# Designing a nanobody against archaeal adenylate kinase

The target is adenylate kinase from Archaea.

Target sequence: MKVIIGGIPGVGKTTVLDELVKEGFRVENYGDAMLKEAISRDYAKNRDELRKLPVEKQKEIQKVAADKLAQISDVIIDTHFSINTKGGYLPGLPVKVLEAINPDLFISIEADPLEIFERRKNDPRRNRDKDSLERIRAHLDANRSYGITYSAMTGSPFLVVMNENGKVKEASAKIISVIRPNDGGEQ

Starting nanobody, numbered sequentially along the chain: QVQLQESGGGLVAAGGSLRLSCAASGNIFGIVRMGWYRQAPGKERELVASINLLSSTKYADSVKGRFTISRDNAKNTVYLAMASLKPEDTAVYYCAAWHMVVRRGAELIVPNVIYWGQGTQVTVSS

Computed backbone of the complex, before any changes:
Amino acid sequence: MKVIIGGIPGVGKTTVLDELVKEGFRVENYGDAMLKEAISRDYAKNRDELRKLPVEKQKEIQKVAADKLAQISDVIIDTHFSINTKGGYLPGLPVKVLEAINPDLFISIEADPLEIFERRKNDPRRNRDKDSLERIRAHLDANRSYGITYSAMTGSPFLVVMNENGKVKEASAKIISVIRPNDGGEQ
Amino acid sequence: QVQLQESGGGLVAAGGSLRLSCAASGNIFGIVRMGWYRQAPGKERELVASINLLSSTKYADSVKGRFTISRDNAKNTVYLAMASLKPEDTAVYYCAAWHMVVRRGAELIVPNVIYWGQGTQVTVSS
Repeated sequence: MKVIIGGIPGVGKTTVLDELVKEGFRVENYGDAMLKEAISRDYAKNRDELRKLPVEKQKEIQKVAADKLAQISDVIIDTHFSINTKGGYLPGLPVKVLEAINPDLFISIEADPLEIFERRKNDPRRNRDKDSLERIRAHLDANRSYGITYSAMTGSPFLVVMNENGKVKEASAKIISVIRPNDGGEQ
Repeated sequence: QVQLQESGGGLVAAGGSLRLSCAASGNIFGIVRMGWYRQAPGKERELVASINLLSSTKYADSVKGRFTISRDNAKNTVYLAMASLKPEDTAVYYCAAWHMVVRRGAELIVPNVIYWGQGTQVTVSS
């Protein structure tokens, strides 16, 4: 079973994914998979160099990473449904990536926009100019729109999971219940 | 409403081949995946193969390398080519279609509505 999990910055995706790892799920970050392939080919040493590669090499690495992830029978793929740029939102999962991975389920982790705003405001790595409530709502809406689009293209379900403050275990339990609906009976 | 019409079932000797067809009609614009399930007597219905709008396929392990699913978009039809048939493949084969339904309410919901054909019998003699 291949599951893709996304969420915009500030939803607490990493915390939810950490709980899934503790429960024995294999979690693979798409960006880390791309970096691993770029390093093995001497194309880049870090993510900054990876982002600066010529477009054709970036496409090659993206494809190779997707093909490698596709070979894993049971995996949760941590990635972005959308990429926020100055020119608008771009798809985080191009058609060729969706074809290669052939996912069974899409999950978007979300949180209340006010909670996201407060989390981002307290993050020492971020400035205020991108953190208005209206921009957060727009990014959540864009992320859902891409999730629905990926679901329509693949015929695989799209599920929104709310990650409320202090309720990370409830969010992870919801995901587990969808991926492992039961364990069956005795040994 | 979606209507699914299967054809191509029958009796075949072990090692033989069959080709199933499933034509979809009605409100087909919401169909995002089509496929085949089978149910042998006394067993649960199991997924055999499916194909999505990107032509990405999934197969049950028991049929990999022997069965091939394909889609003719112009005819809204999917096919299941079954080769190297075994007695264990004996079952009723059901066409299935996943329809895109956006549920309104507290949660955004996407396709898990499945339409079923009436089924076609495949019998593989030893």

Every structure and outcome here is computed, and none has been measured.

## 1. L54T and L108Y

The binder's L54, in CDR2, rests against target L98, E99 and M153, while its L108, in CDR3, lies on target I148 and F158. Together, L54T and L108Y are predicted to impair binding severely, and the candidate cannot be placed reliably on the target. Threonine may cover too little of a largely nonpolar patch, but either change could be responsible. The starting sequence remains the working design.

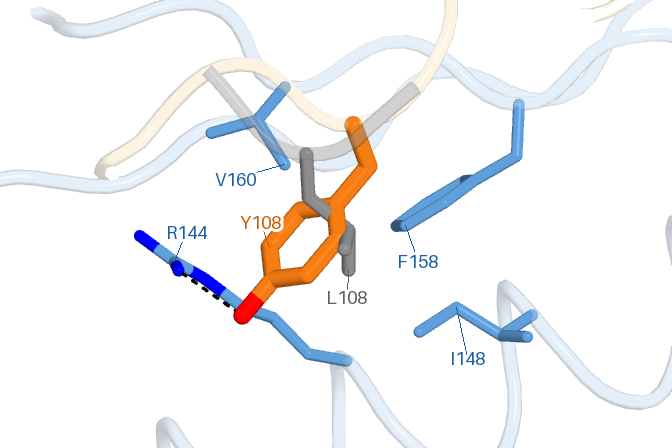
L108Y is shown with the old side chain in gray, the new one in orange, and target R144, I148, F158 and V160 in blue. In every panel, a dashed line is a polar contact in that particular model; the text counts only contacts that most of the models share.

## 2. N52R and L54Y

Both changes enlarge CDR2 residues. The binder's N52 touches target T154 and hydrogen bonds to its backbone, and L54 meets the neighboring target M153. The modelled interface deteriorates sharply, leaving no trustworthy arrangement to inspect. Long arginine and bulky tyrosine may crowd a loop that sits close to the target.

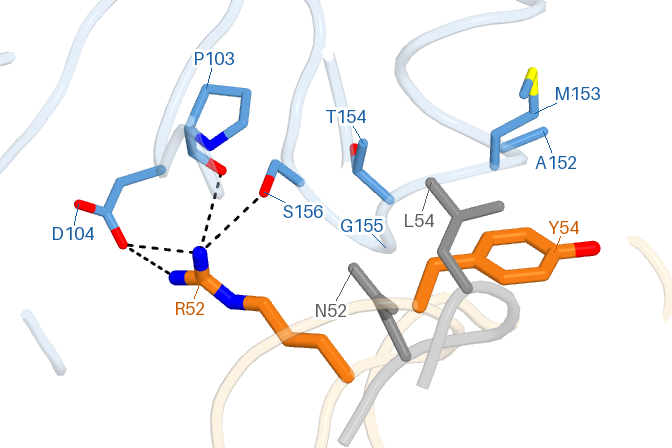
N52R and L54Y appear with target P103, D104 and A152 through S156.

## 3. R33N and L54K

In CDR1, R33 donates a hydrogen bond to the backbone of target T154. This candidate shortens it to asparagine and puts lysine where L54 meets target L98, E99 and M153. The pair is predicted to be strongly deleterious, and its position on the target is uncertain. Asparagine may fall short of the backbone, while burying lysine's charge could be costly even near target E99.

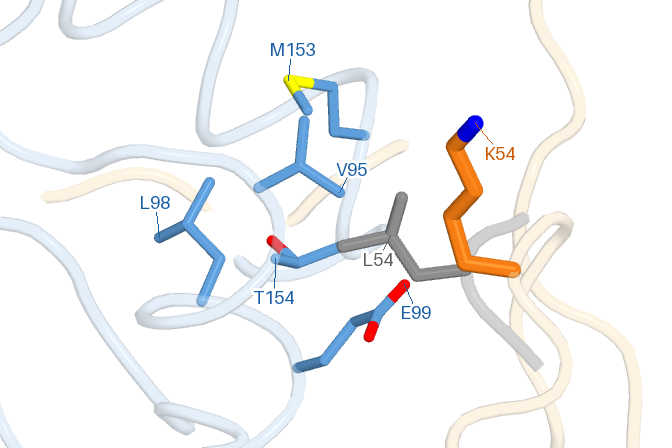
L54K is overlaid on the earlier design's pose, beside target V95, L98, E99, M153 and T154.

## 4. L53F and S56G

Within CDR2, L53 only grazes target A152 and M153, and S56 leans on target N102. Substituting phenylalanine and glycine is predicted to diminish binding greatly. No dependable complex emerges. A light contact need not mean there is room for a ring, and glycine may loosen the loop as well as remove a side chain.

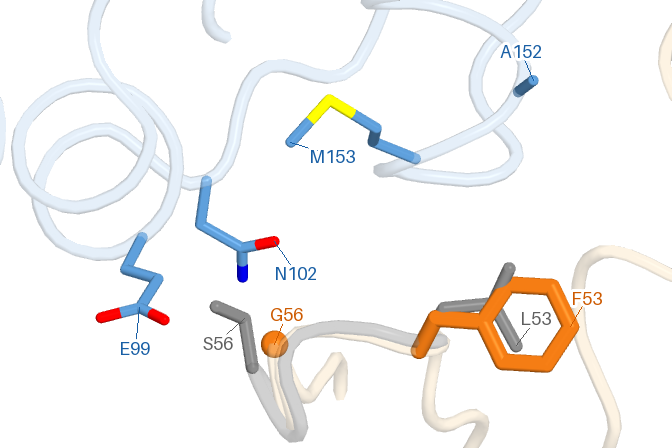
S56G and L53F are drawn with target E99, N102, A152 and M153.

## 5. L54H and L108I

Histidine replaces the leucine facing target L98, E99 and M153, and isoleucine replaces the one on target I148 and F158. The modelled interface deteriorates badly, with no clear placement for the binder. Because L108I preserves nonpolar character, suspicion falls on the more polar histidine, though neither change is tested alone.

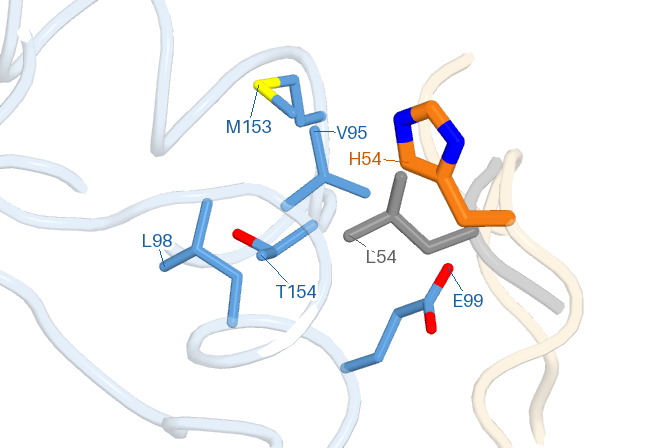
L54H is superimposed on the earlier design's pose, with target V95, L98, E99, M153 and T154.

## 6. L54V and K58R

The binder's K58, in CDR2, forms a salt bridge with target D104 and a hydrogen bond to the backbone of target N102. K58R keeps the charge, and L54V keeps a nonpolar group facing target L98 and M153. These changes are predicted to impair binding heavily, and the complex is left unresolved. Shape may matter as much as chemical class: valine is shorter than leucine, and arginine has a broader tip than lysine.

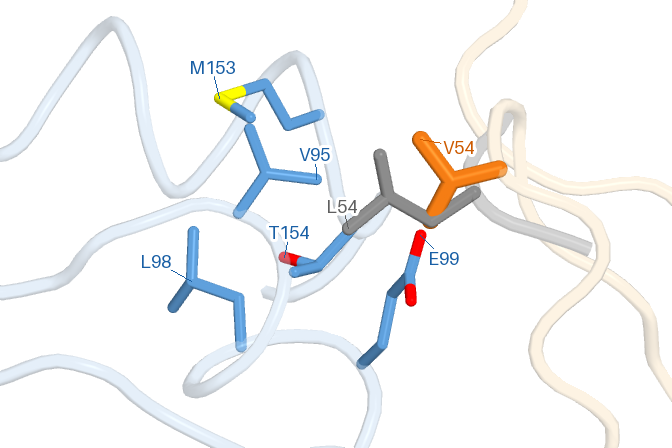
L54V is laid onto the earlier design's pose, near target V95, L98, E99, M153 and T154.

## 7. L53F and K58L

This candidate enlarges L53, which brushes target A152 and M153, and removes the charge that K58 offers target D104. The combination is predicted to be highly deleterious, yielding no credible placement. Leucine cannot form lysine's salt bridge, a plausible cost, but L53F also appears in candidate 4 and could contribute to both losses.

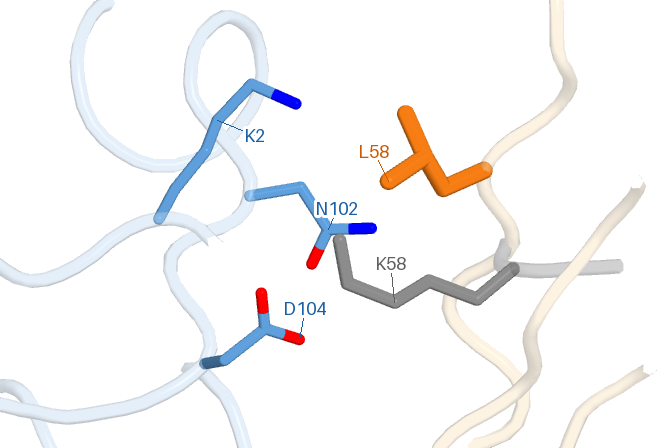
K58L is shown with target K2, N102 and D104.

## 8. A106P and V113I

Neither A106 nor V113, both in CDR3, keeps a consistent contact with the target. Changing them to proline and isoleucine is predicted to boost binding greatly, and this candidate becomes the working design.

P106 just brushes target R144, and I113 still has no lasting contact, so direct contacts do not explain the gain. Proline restricts the backbone and may favor a useful loop shape, although its share cannot be separated from that of V113I.

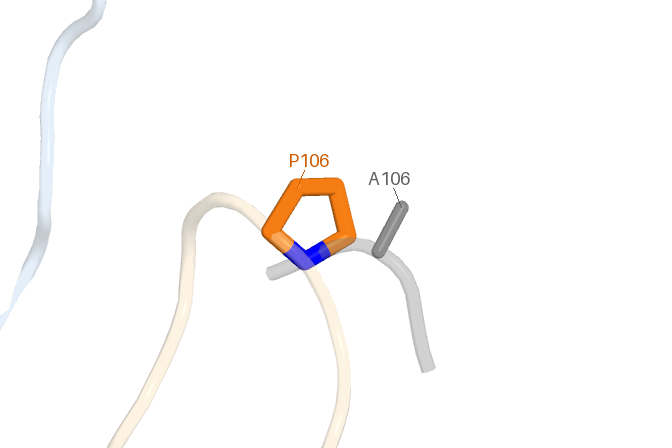
A106P is seen close up, with no target residue near enough to be drawn.

## 9. N52L and E107R

The binder's N52 hydrogen bonds to the backbone of target T154, and its E107, in CDR3, forms a salt bridge with target K174. With leucine and arginine in their places, the modelled interface deteriorates drastically, and no reliable contacts can be assigned. Either loss could matter, since leucine's side chain cannot hydrogen bond and arginine would bring a positive charge toward a lysine.

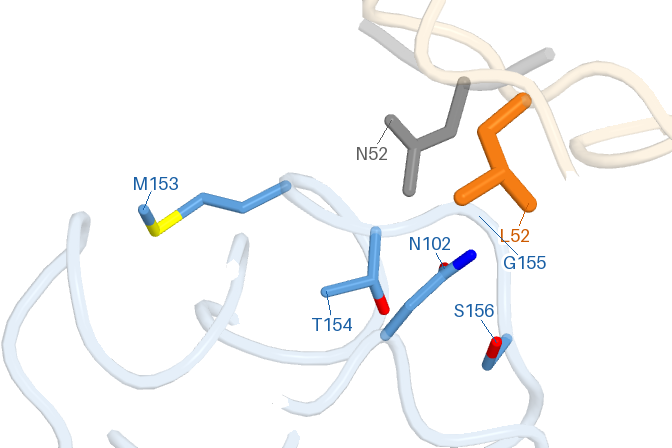
N52L appears with target N102 and M153 through S156.

## 10. V102I and L108F

In the working design's CDR3, V102 rests on target I148, while L108 now only skims target F158 and L159. Enlarging both is predicted to improve binding, and both changes are carried forward.

I102 keeps the contact with target I148. F108 lies against target R144, I148, F158 and V160, and its backbone hydrogen bonds to that of V160. The ring probably fills the space between the target's helix and strand, though V102I may contribute too.

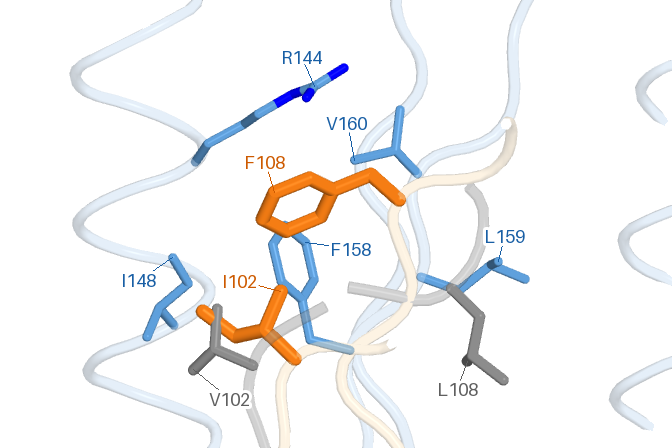
L108F and V102I are drawn with target R144, I148, F158, L159 and V160.

## 11. S56R and V110Y

The binder's S56 now hydrogen bonds to the backbone of target E99 while touching target N102. In CDR3, V110 sits against target F158, and their backbones share a hydrogen bond. Arginine and tyrosine here are predicted to diminish binding severely. The binder finds no convincing position, perhaps because larger side chains prevent the close approach these hydrogen bonds require.

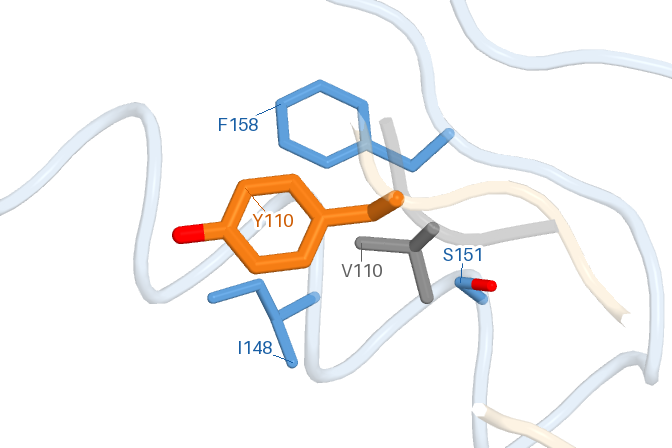
V110Y is shown beside target I148, S151 and F158.

## 12. H99Y and N112L

Both changes fall in CDR3, where H99 has no persistent target contact and N112 hydrogen bonds to the backbone of target G155. The pair is predicted to be roughly neutral, so the working design is unchanged. Y99 likewise makes no stable contact, and L112 settles against target G155, S156 and P157. This packing may offset the lost hydrogen bond.

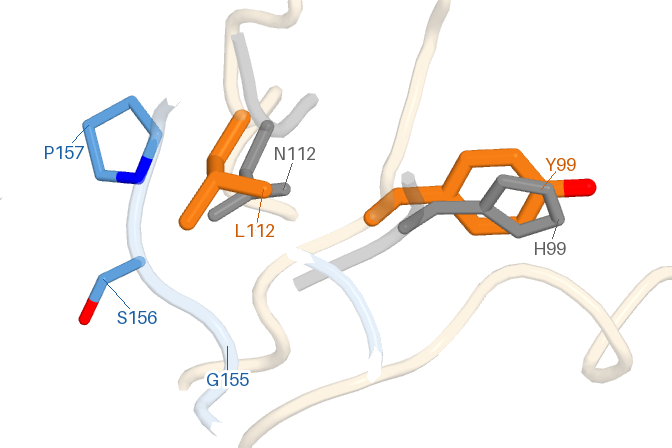
N112L and H99Y appear with target G155, S156 and P157.

## 13. N52S and I102L

This candidate shortens N52, the hydrogen bond partner of target T154, and shifts the branch point of I102, which touches target I148. It is predicted to impair binding and is set aside.

S52 still touches target T154 but lacks the hydrogen bond, and L102 has no steady partner. The binder's unchanged L54 also loses contact with target V95, L98 and E99. Asparagine may therefore help position CDR2, consistent with candidates 2 and 9, although the loss at binder position 102 could also count.

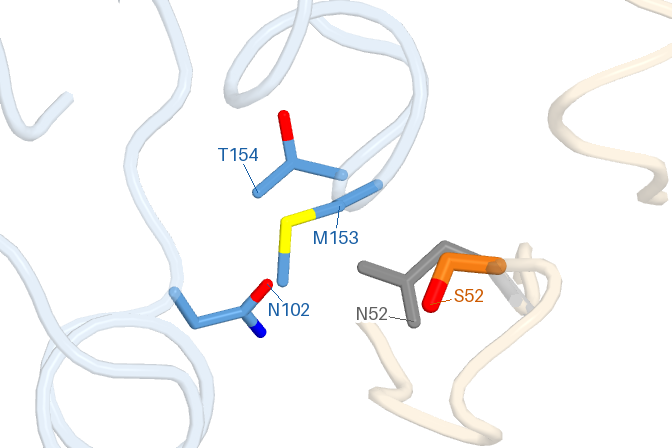
N52S is drawn with target N102, M153 and T154.

## 14. V32Q and V110F

In CDR1, V32 nestles against target A152 and G155, while V110 in CDR3 pairs with target F158. Glutamine and phenylalanine at these sites are predicted to be very deleterious, with no well-defined complex. Glutamine may be too long and polar for its site. As in candidate 11, a ring at binder position 110 may obstruct backbone pairing.

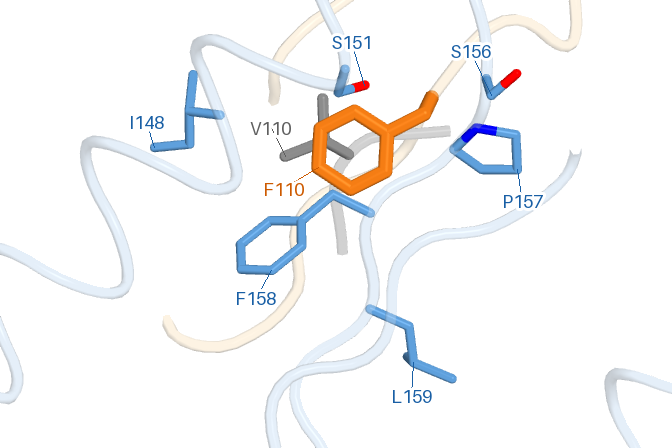
V110F is shown among target I148, S151 and S156 through L159.

## 15. P111A and N112L

In CDR3, P111 lightly touches target P157, and N112 hydrogen bonds to the backbone of target G155. With alanine and leucine substituted, the modelled interface improves, and both changes enter the working design.

A111 has no consistent contact, L112 rests on target S156, and the binder's L54 loses its contact with target V95. These contacts do not account for the gain. Since N112L was about neutral alongside H99Y, removing proline may be what helps, perhaps by letting the loop relax around the leucine.

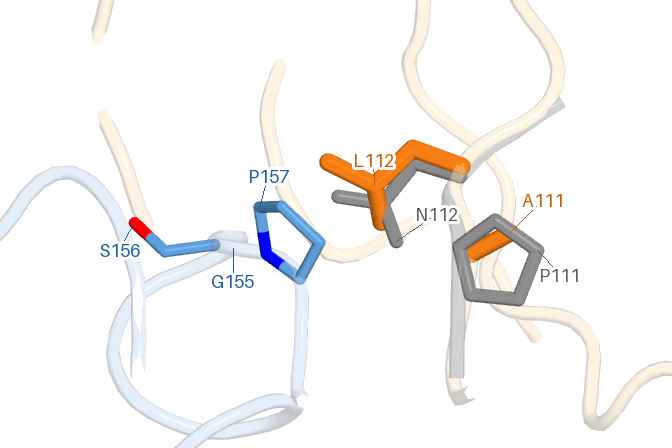
N112L and P111A appear beside target G155, S156 and P157.

## 16. F108I and I109L

The binder's F108 spans target R144, I148, F158 and V160, and its CDR3 neighbor I109 lies on target L159. Changing them to isoleucine and leucine is predicted to diminish binding, so neither change is kept.

The two positions trade partners: I108 meets target L159, while L109 occupies the ring's former site and pairs with the backbone of target F158. Elsewhere in the binder, E107 takes over the backbone hydrogen bond to target V160, V110 gains target I148 and S151, and M100 loses target I148. The loop appears to slip by one residue, suggesting that phenylalanine helps hold a more favorable alignment.

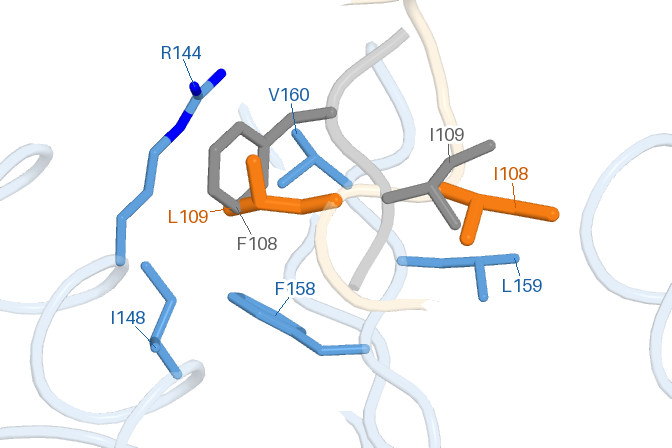
F108I and I109L are shown with target R144, I148, F158, L159 and V160, with the old binder laid onto the new pose.

## What this target wants from a binder

The best design is candidate 15, which carries V102I, A106P, L108F, P111A, N112L and V113I. It is predicted to bind far better than the starting nanobody, with a confidently modelled interface.

Final sequence: QVQLQESGGGLVAAGGSLRLSCAASGNIFGIVRMGWYRQAPGKERELVASINLLSSTKYADSVKGRFTISRDNAKNTVYLAMASLKPEDTAVYYCAAWHMVIRRGPEFIVALIIYWGQGTQVTVSS

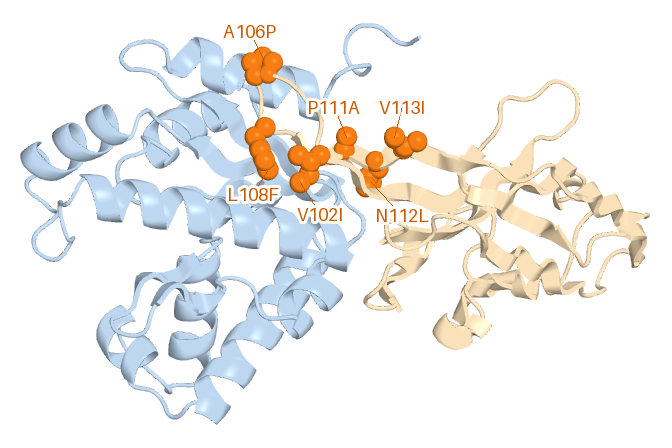
The whole final complex shows the target in pale blue, the binder in pale orange, and side chains that differ from the start as orange spheres.

The predictions favor a CDR3 that runs along the target's strand, with binder F108 and V110 pairing backbone to backbone with target V160 and F158. Phenylalanine suits position 108, where it also reaches the target helix at R144 and I148, and compact valine suits 110. Nonpolar M100, I109 and L112 add packing, and acidic E107 meets target K174. Loop shape seems important too: the favored CDR3 has proline at 106, alanine at 111 and isoleucine at 113, all with little or no target contact.

In CDR1 and CDR2, the predictions favor the original residues. Small V32 fits against target A152 and G155, and L54 covers target L98, E99 and M153. The binder's R33, N52 and S56 hydrogen bond to the target backbone, and its K58 pairs with target D104.

Because changes came in pairs, preferences at single positions remain inferences. The predictions disfavor designs that replace binder L54, N52 or K58, reverse the charge at 107, or add bulk at 32, 53, 56 or 110.